User: An exposed tyrosine sits among the strands of my target, a bacterial DUF4177 domain-containing protein, and a 94-residue helical minibinder is modelled against it.

Target: MNRSLGYLGYLDPPLREPVQPPIVYVRDELVWAYKQLARNLAKEDAPTEAELNALGADGWELTAIFTDSPFVYFYFKRLADSDGN

Starting binder: DEEEENRRFIFKIFVRMDNLFDKYARKIRKSDDDEEVVINMIREAEELRRELYEEAKNERQKEIVDRMTRQAISENFKRIIRIIRRKRRRRKGQ

How do they meet?

Model: The structures and outcomes here all come from computation, and none has been verified by measurement. The binder's first helix lies across that tyrosine, target Y34, and its aromatic neighbours F71, Y73 and Y75. The third helix meets target I65 through D68. Each trial makes substitutions in the binder and is compared with the parent sequence, the best design up to that point.

User: In which direction does M68→R push predicted binding?

Model: Nowhere; it stays put. Methionine in the third helix rests against target F66, and arginine does too, probably through the hydrocarbon part of its side chain. The pose shifts, and the parent sequence stays.

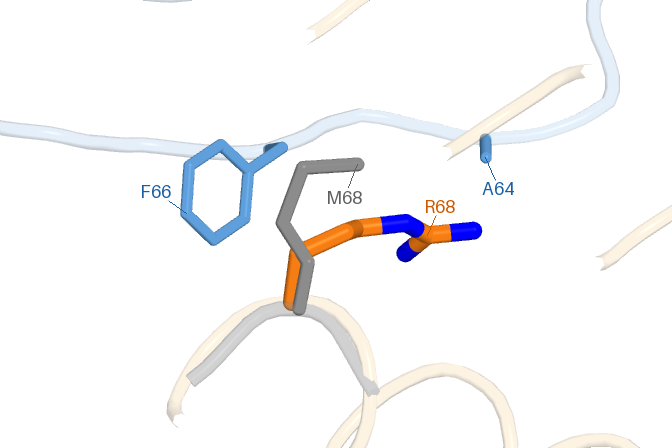
M68→R beside target A64 and F66, with the old side chain gray, the new one orange and target residues blue. These views use one predicted model apiece and draw its polar contacts as dashes; the description keeps to bonds found in a majority of the models.

User: Up, down or flat: predicted binding after R90→A?

Model: Flat. Neither residue holds a steady target contact from this spot late in the third helix. The pose moves, gaining packing on target I23 and Y25 but losing a salt bridge to target D28. R90 is retained.

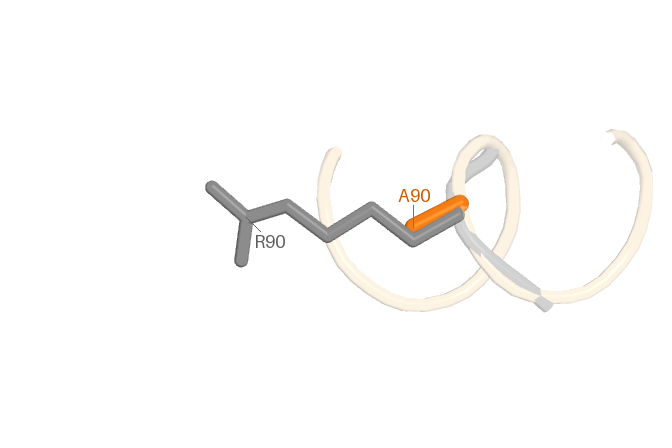
R90→A, with no target residue close enough to draw.

User: Is R67→H/R90→L predicted to bind better, worse or the same?

Model: Worse, with no reliable pose. Binder R67 packs on target F66, hydrogen-bonds to the T67 backbone and forms a salt bridge with D68. Histidine is shorter and mostly neutral, making it the likelier culprit, though the trial doesn't separate it from the leucine.

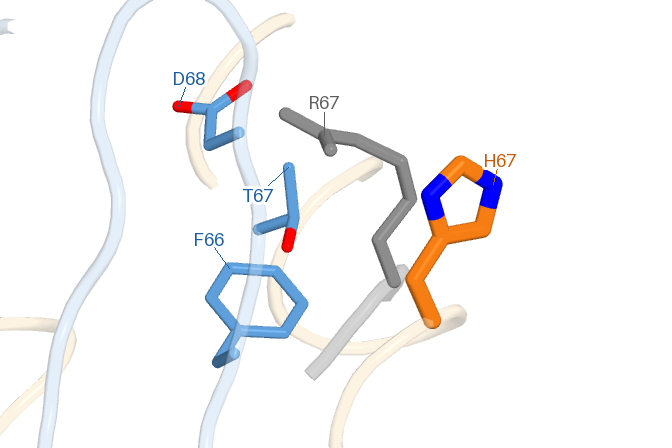
R67→H with target F66, T67 and D68.

User: Is F11→L/R90→E a stronger binder in the model?

Model: No, weaker, and its placement is uncertain. Binder F11, in the first helix, lies against target Y34, K35, Q36 and Y75. Leucine may cover that patch less well than a flat ring, although the charge reversal at position 90 could also contribute.

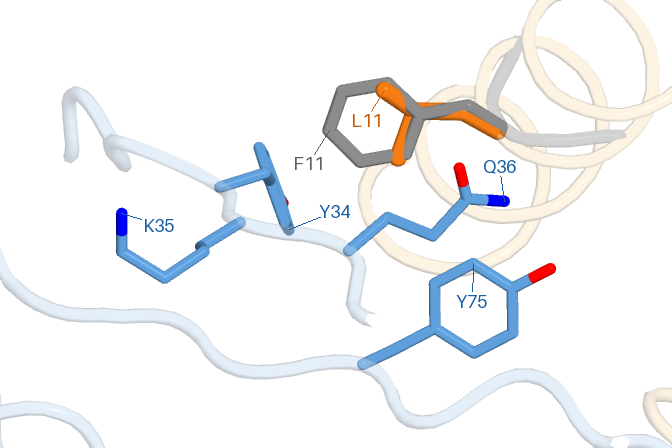
F11→L overlaid on the earlier pose, with target Y34, K35, Q36 and Y75.

User: Which way does I10→A move predicted binding?

Model: Upward. Alanine touches target Y73 just as isoleucine does, but the pose shifts. Binder M68 now reaches target Y75, and binder R60 hydrogen-bonds to the target's S69 backbone, while contacts with target D28 and L30 go. A smaller side chain may let the helices settle more snugly. This becomes the parent sequence.

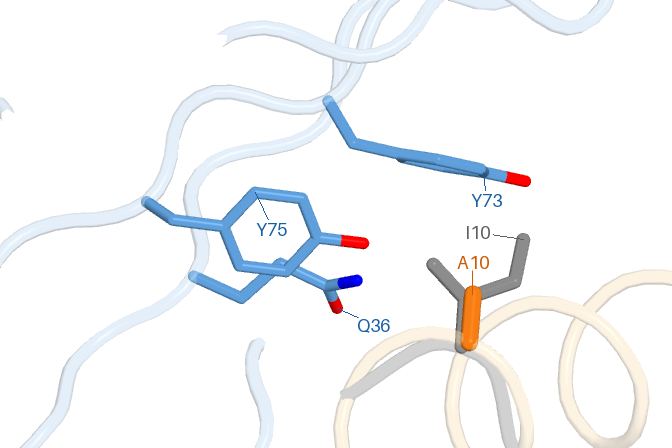
I10→A near target Q36, Y73 and Y75.

User: After V15→L/N19→T, is predicted binding up, down or flat?

Model: Down. Leucine keeps valine's packing on target Y34, while threonine loses asparagine's faint touch on that ring. Binder R7 also stops packing on target Q36. Extra bulk at 15 or a branched residue in the helix at 19 might be responsible.

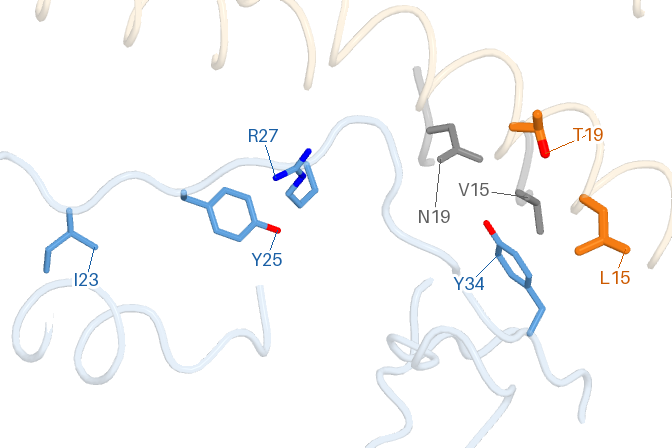
V15→L/N19→T with target I23, Y25, R27 and Y34.

User: Does the model rate F11→R better, worse or the same?

Model: Worse. Arginine hydrogen-bonds to the backbone of target Y34 and still touches Q36, but the pose shifts and the packing on target Y34, K35 and Y75 disappears. A polar bond seems a poor exchange for the ring's broad surface.

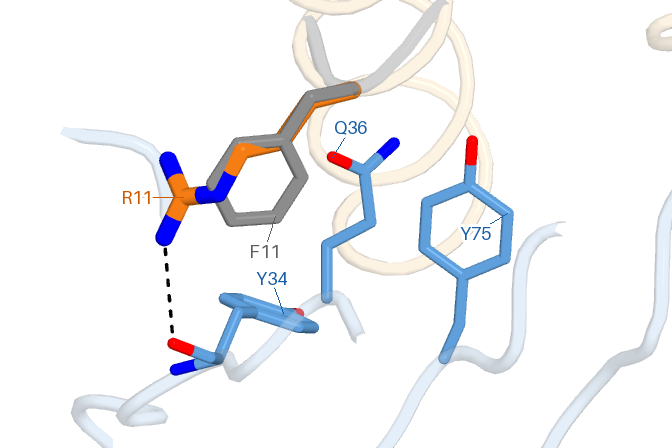
F11→R with target Y34, Q36 and Y75.

User: Is F11→L/R67→Y expected to bind more strongly?

Model: No, far more weakly, and no dependable pose emerges. The first helix loses its ring against target Y34 and Y75, and the third loses the charge that pairs with target D68. Weakening both helices' grip plausibly explains the drop, but their shares are unknown.

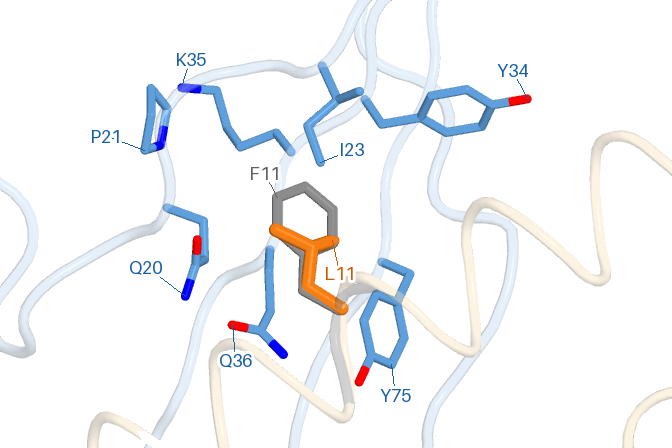
F11→L overlaid on the earlier pose, with target residues including Y34, Q36 and Y75.

User: Where does R7→N/F11→V/D18→L send predicted binding?

Model: Sharply downward, leaving no trustworthy pose. In the parent sequence, R7 lies along target Q36, A38 and Y73, while D18 hydrogen-bonds to target Y34 and pairs with K77. Leucine can make neither polar bond, and valine is much smaller than F11. No single substitution can be assigned the loss.

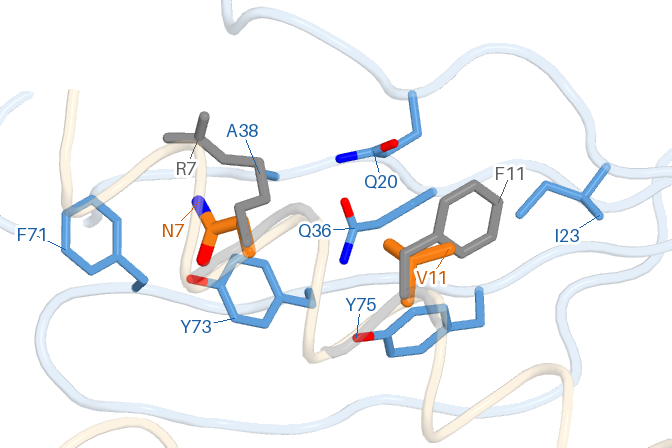
R7→N and F11→V overlaid on the earlier pose, with target residues including Q36, A38, Y73 and Y75.

User: Up, down or flat for N19→Q/K23→R in the model?

Model: Up. Asparagine only grazes target Y34, whereas the longer glutamine packs against it. Position 23, further along the first helix, has no steady target contact either way. Glutamine's reach is a possible reason, but it isn't tested alone. Both substitutions are carried forward.

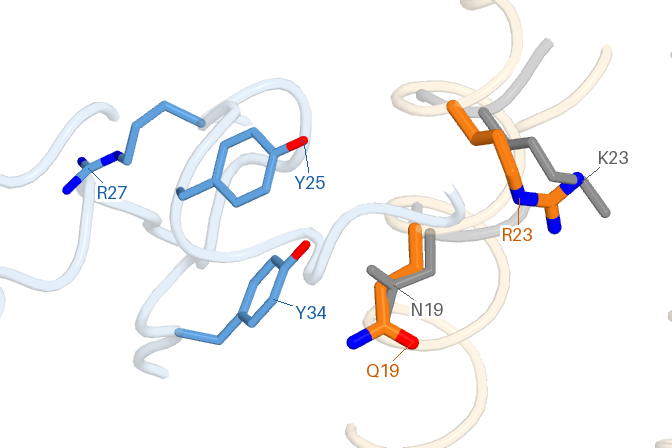
N19→Q/K23→R with target Y25, R27 and Y34.

User: Is E3→D better, worse or the same for predicted binding?

Model: Better. Both acids pack on target F71 from the start of the first helix, and binder R26 gains a contact with target E29. The contacts don't clearly explain the gain. D3 joins the parent sequence.

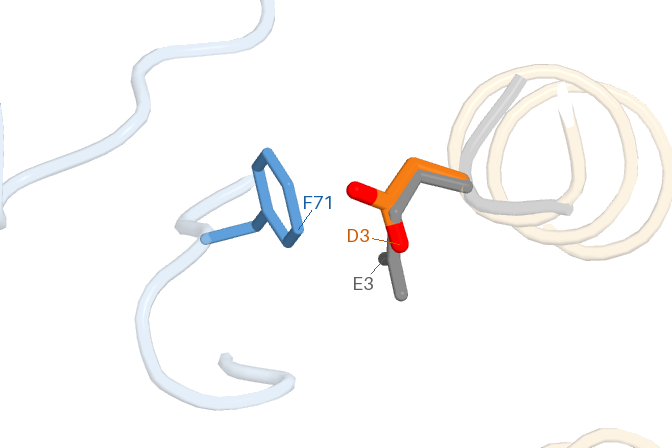
E3→D beside target F71.

User: Does F14→L/R60→K make a stronger predicted binder?

Model: No, a much weaker one. Binder F14 nestles among target Y34, T63, A64 and Y75, and leucine reaches only Y75. Lysine at 60, in the third helix, keeps the salt bridge to target D68 but drops the bond to the S69 backbone. The lost ring looks more serious, though this trial alone can't establish that.

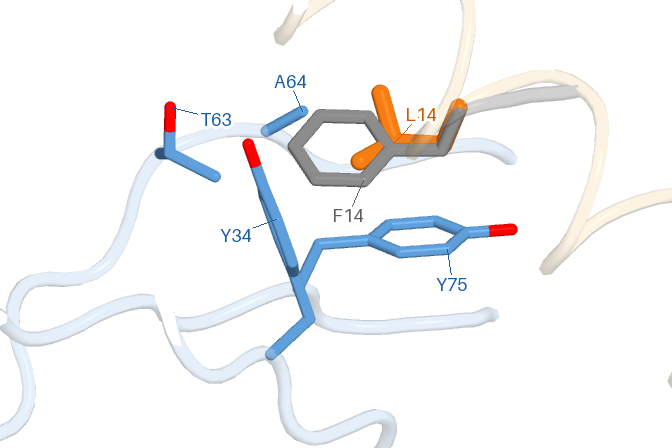
F14→L with target Y34, T63, A64 and Y75.

User: In which direction does D3→V/D18→Q take predicted binding?

Model: Downward. Valine still touches target F71. Glutamine stays against target Y34 and K77 but loses aspartate's hydrogen bond and salt bridge. In the shifted pose, binder D22 pairs with target K77, while binder R79 brings a like charge close to it. Poorer charge matching may be the cause, with valine's part unresolved.

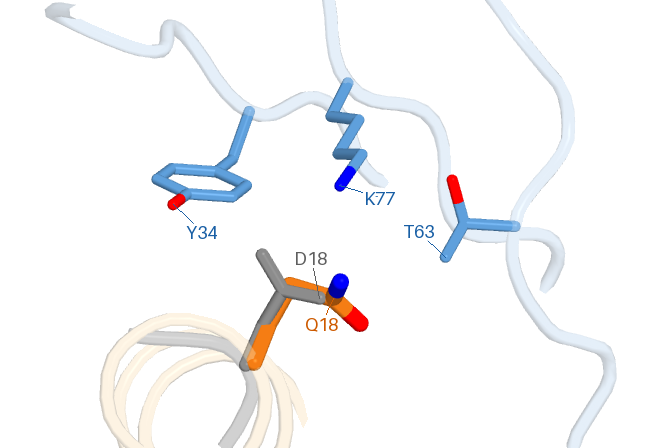
D18→Q with target Y34, T63 and K77.

User: Is modelled binding up, down or flat after E59→D?

Model: Flat. This third-helix position keeps its charge and makes no lasting target contact with either acid. Binder R26 loses its touch on target E29, apparently at little cost. The parent sequence stands.

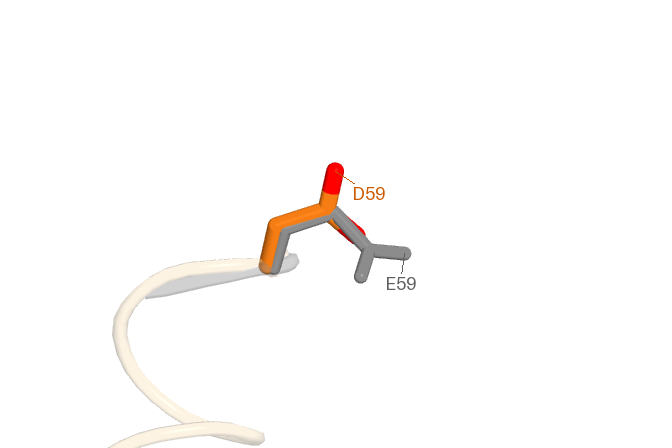
E59→D, with no target residue within drawing range.

User: And Y24→T: predicted better, worse or the same?

Model: About the same, so Y24 stays. Neither side chain engages the target from this first-helix position. Binder Q19 slips off target Y34 and binder R26 off target E29, suggesting that neither contact is essential.

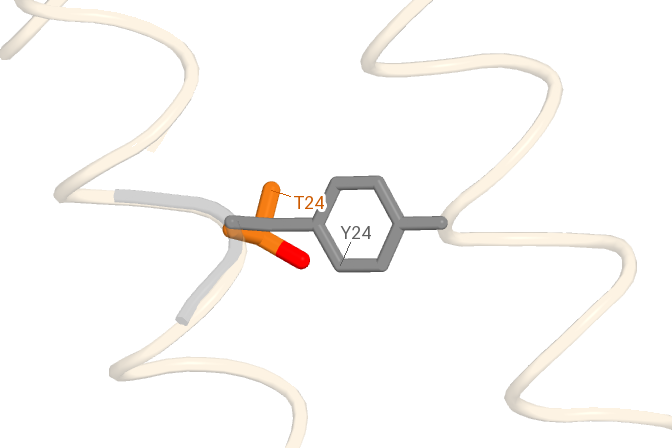
Y24→T, with no target residue near enough to show.

User: Is R7→A/R60→K/R88→E predicted to be stronger?

Model: Yes, stronger. Alanine keeps the backbone hydrogen bond to target Q36 and the packing on Y73, giving up arginine's other contacts with Q36 and A38. Binder K60 still pairs with target D68, without the bond to S69, and position 88 has no steady contact before or after. The pose shifts. Reduced bulk or positive charge might help, but the contacts don't account for the gain. All three enter the parent sequence.

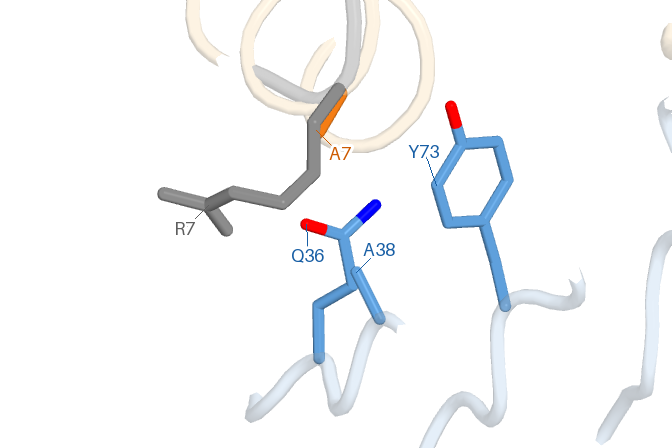
R7→A with target Q36, A38 and Y73.

User: Which way does F14→L alone push predicted binding?

Model: Steeply downward. Leucine again holds only target Y75, losing Y34, T63 and A64, and the pose moves. This isolates position 14, where the ring appears to fill a space that leucine cannot. It probably explains much of the earlier F14→L/R60→K loss too.

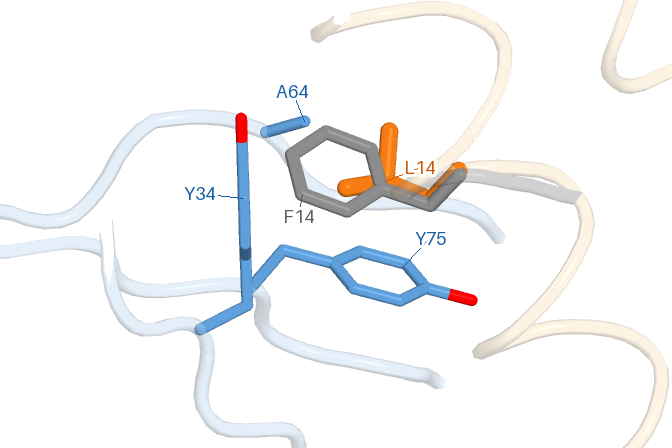
F14→L with target Y34, A64 and Y75.

User: Up, down or flat: predicted binding with D22→N/E54→R/I80→M?

Model: Down. Binder D22 only brushes target W32 and K77, and asparagine does likewise while also grazing Y34. Positions 54 and 80, in the second and third helices, have no steady target contact. The pose shifts. Losing negative charge near target K77 or disturbing the binder's fold could matter, but the contacts leave it unexplained.

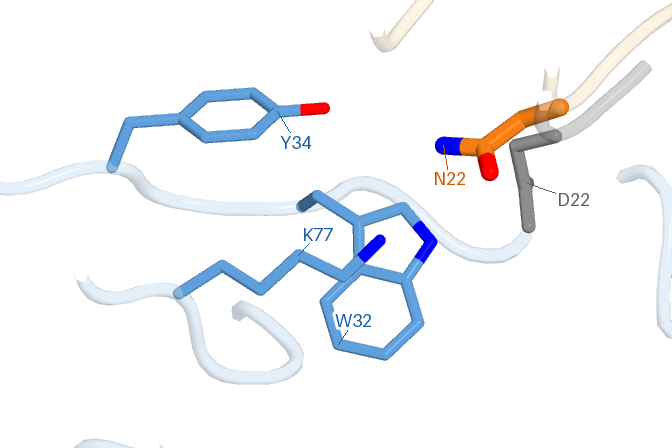
D22→N with target W32, Y34 and K77.

User: Which design comes out best overall?

Model: The one carrying E3→D/R7→A/I10→A/N19→Q/K23→R/R60→K/R88→E. It is predicted to bind far better than the start, with a confidently modelled interface.

Final binder: DEDEENARFAFKIFVRMDQLFDRYARKIRKSDDDEEVVINMIREAEELRRELYEEAKNEKQKEIVDRMTRQAISENFKRIIRIIRRKERRRKGQ

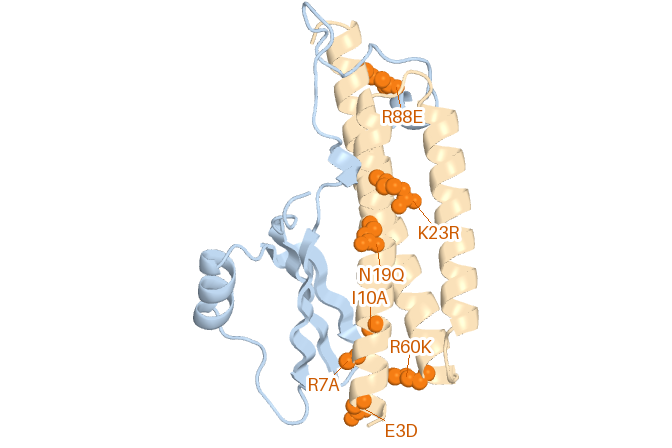
The final complex, with the target pale blue, the binder pale orange and side chains that differ from the start as orange spheres.

User: What does this target want from a binder?

Model: The predictions favor aromatic rings at binder positions 11 and 14, packed against target Y34 and Y75. The evidence there is the most direct, since F11→R and F14→L each lower predicted binding on their own. Nearby, the favored design has V15 and Q19 against target Y34, and an acid at 18 that bonds to both Y34 and K77.

Facing target Y73, the predictions favor alanine at 10, and alanine at 7 works as part of a combination. Aspartate is preferred to glutamate at 3, beside target F71.

On the third helix, the favored arrangement has positive side chains at 60 and 67 for target D68, nonpolar I64 and M68 over target F66, and Q71 bonded to the target's I65 backbone. Position 68 also tolerates arginine.

The predictions argue against giving up either ring. They also discourage removing the charge at 18 or 67, though those substitutions are only seen alongside others. Single substitutions away from the interface, at 24, 59 and 90, make little predicted difference.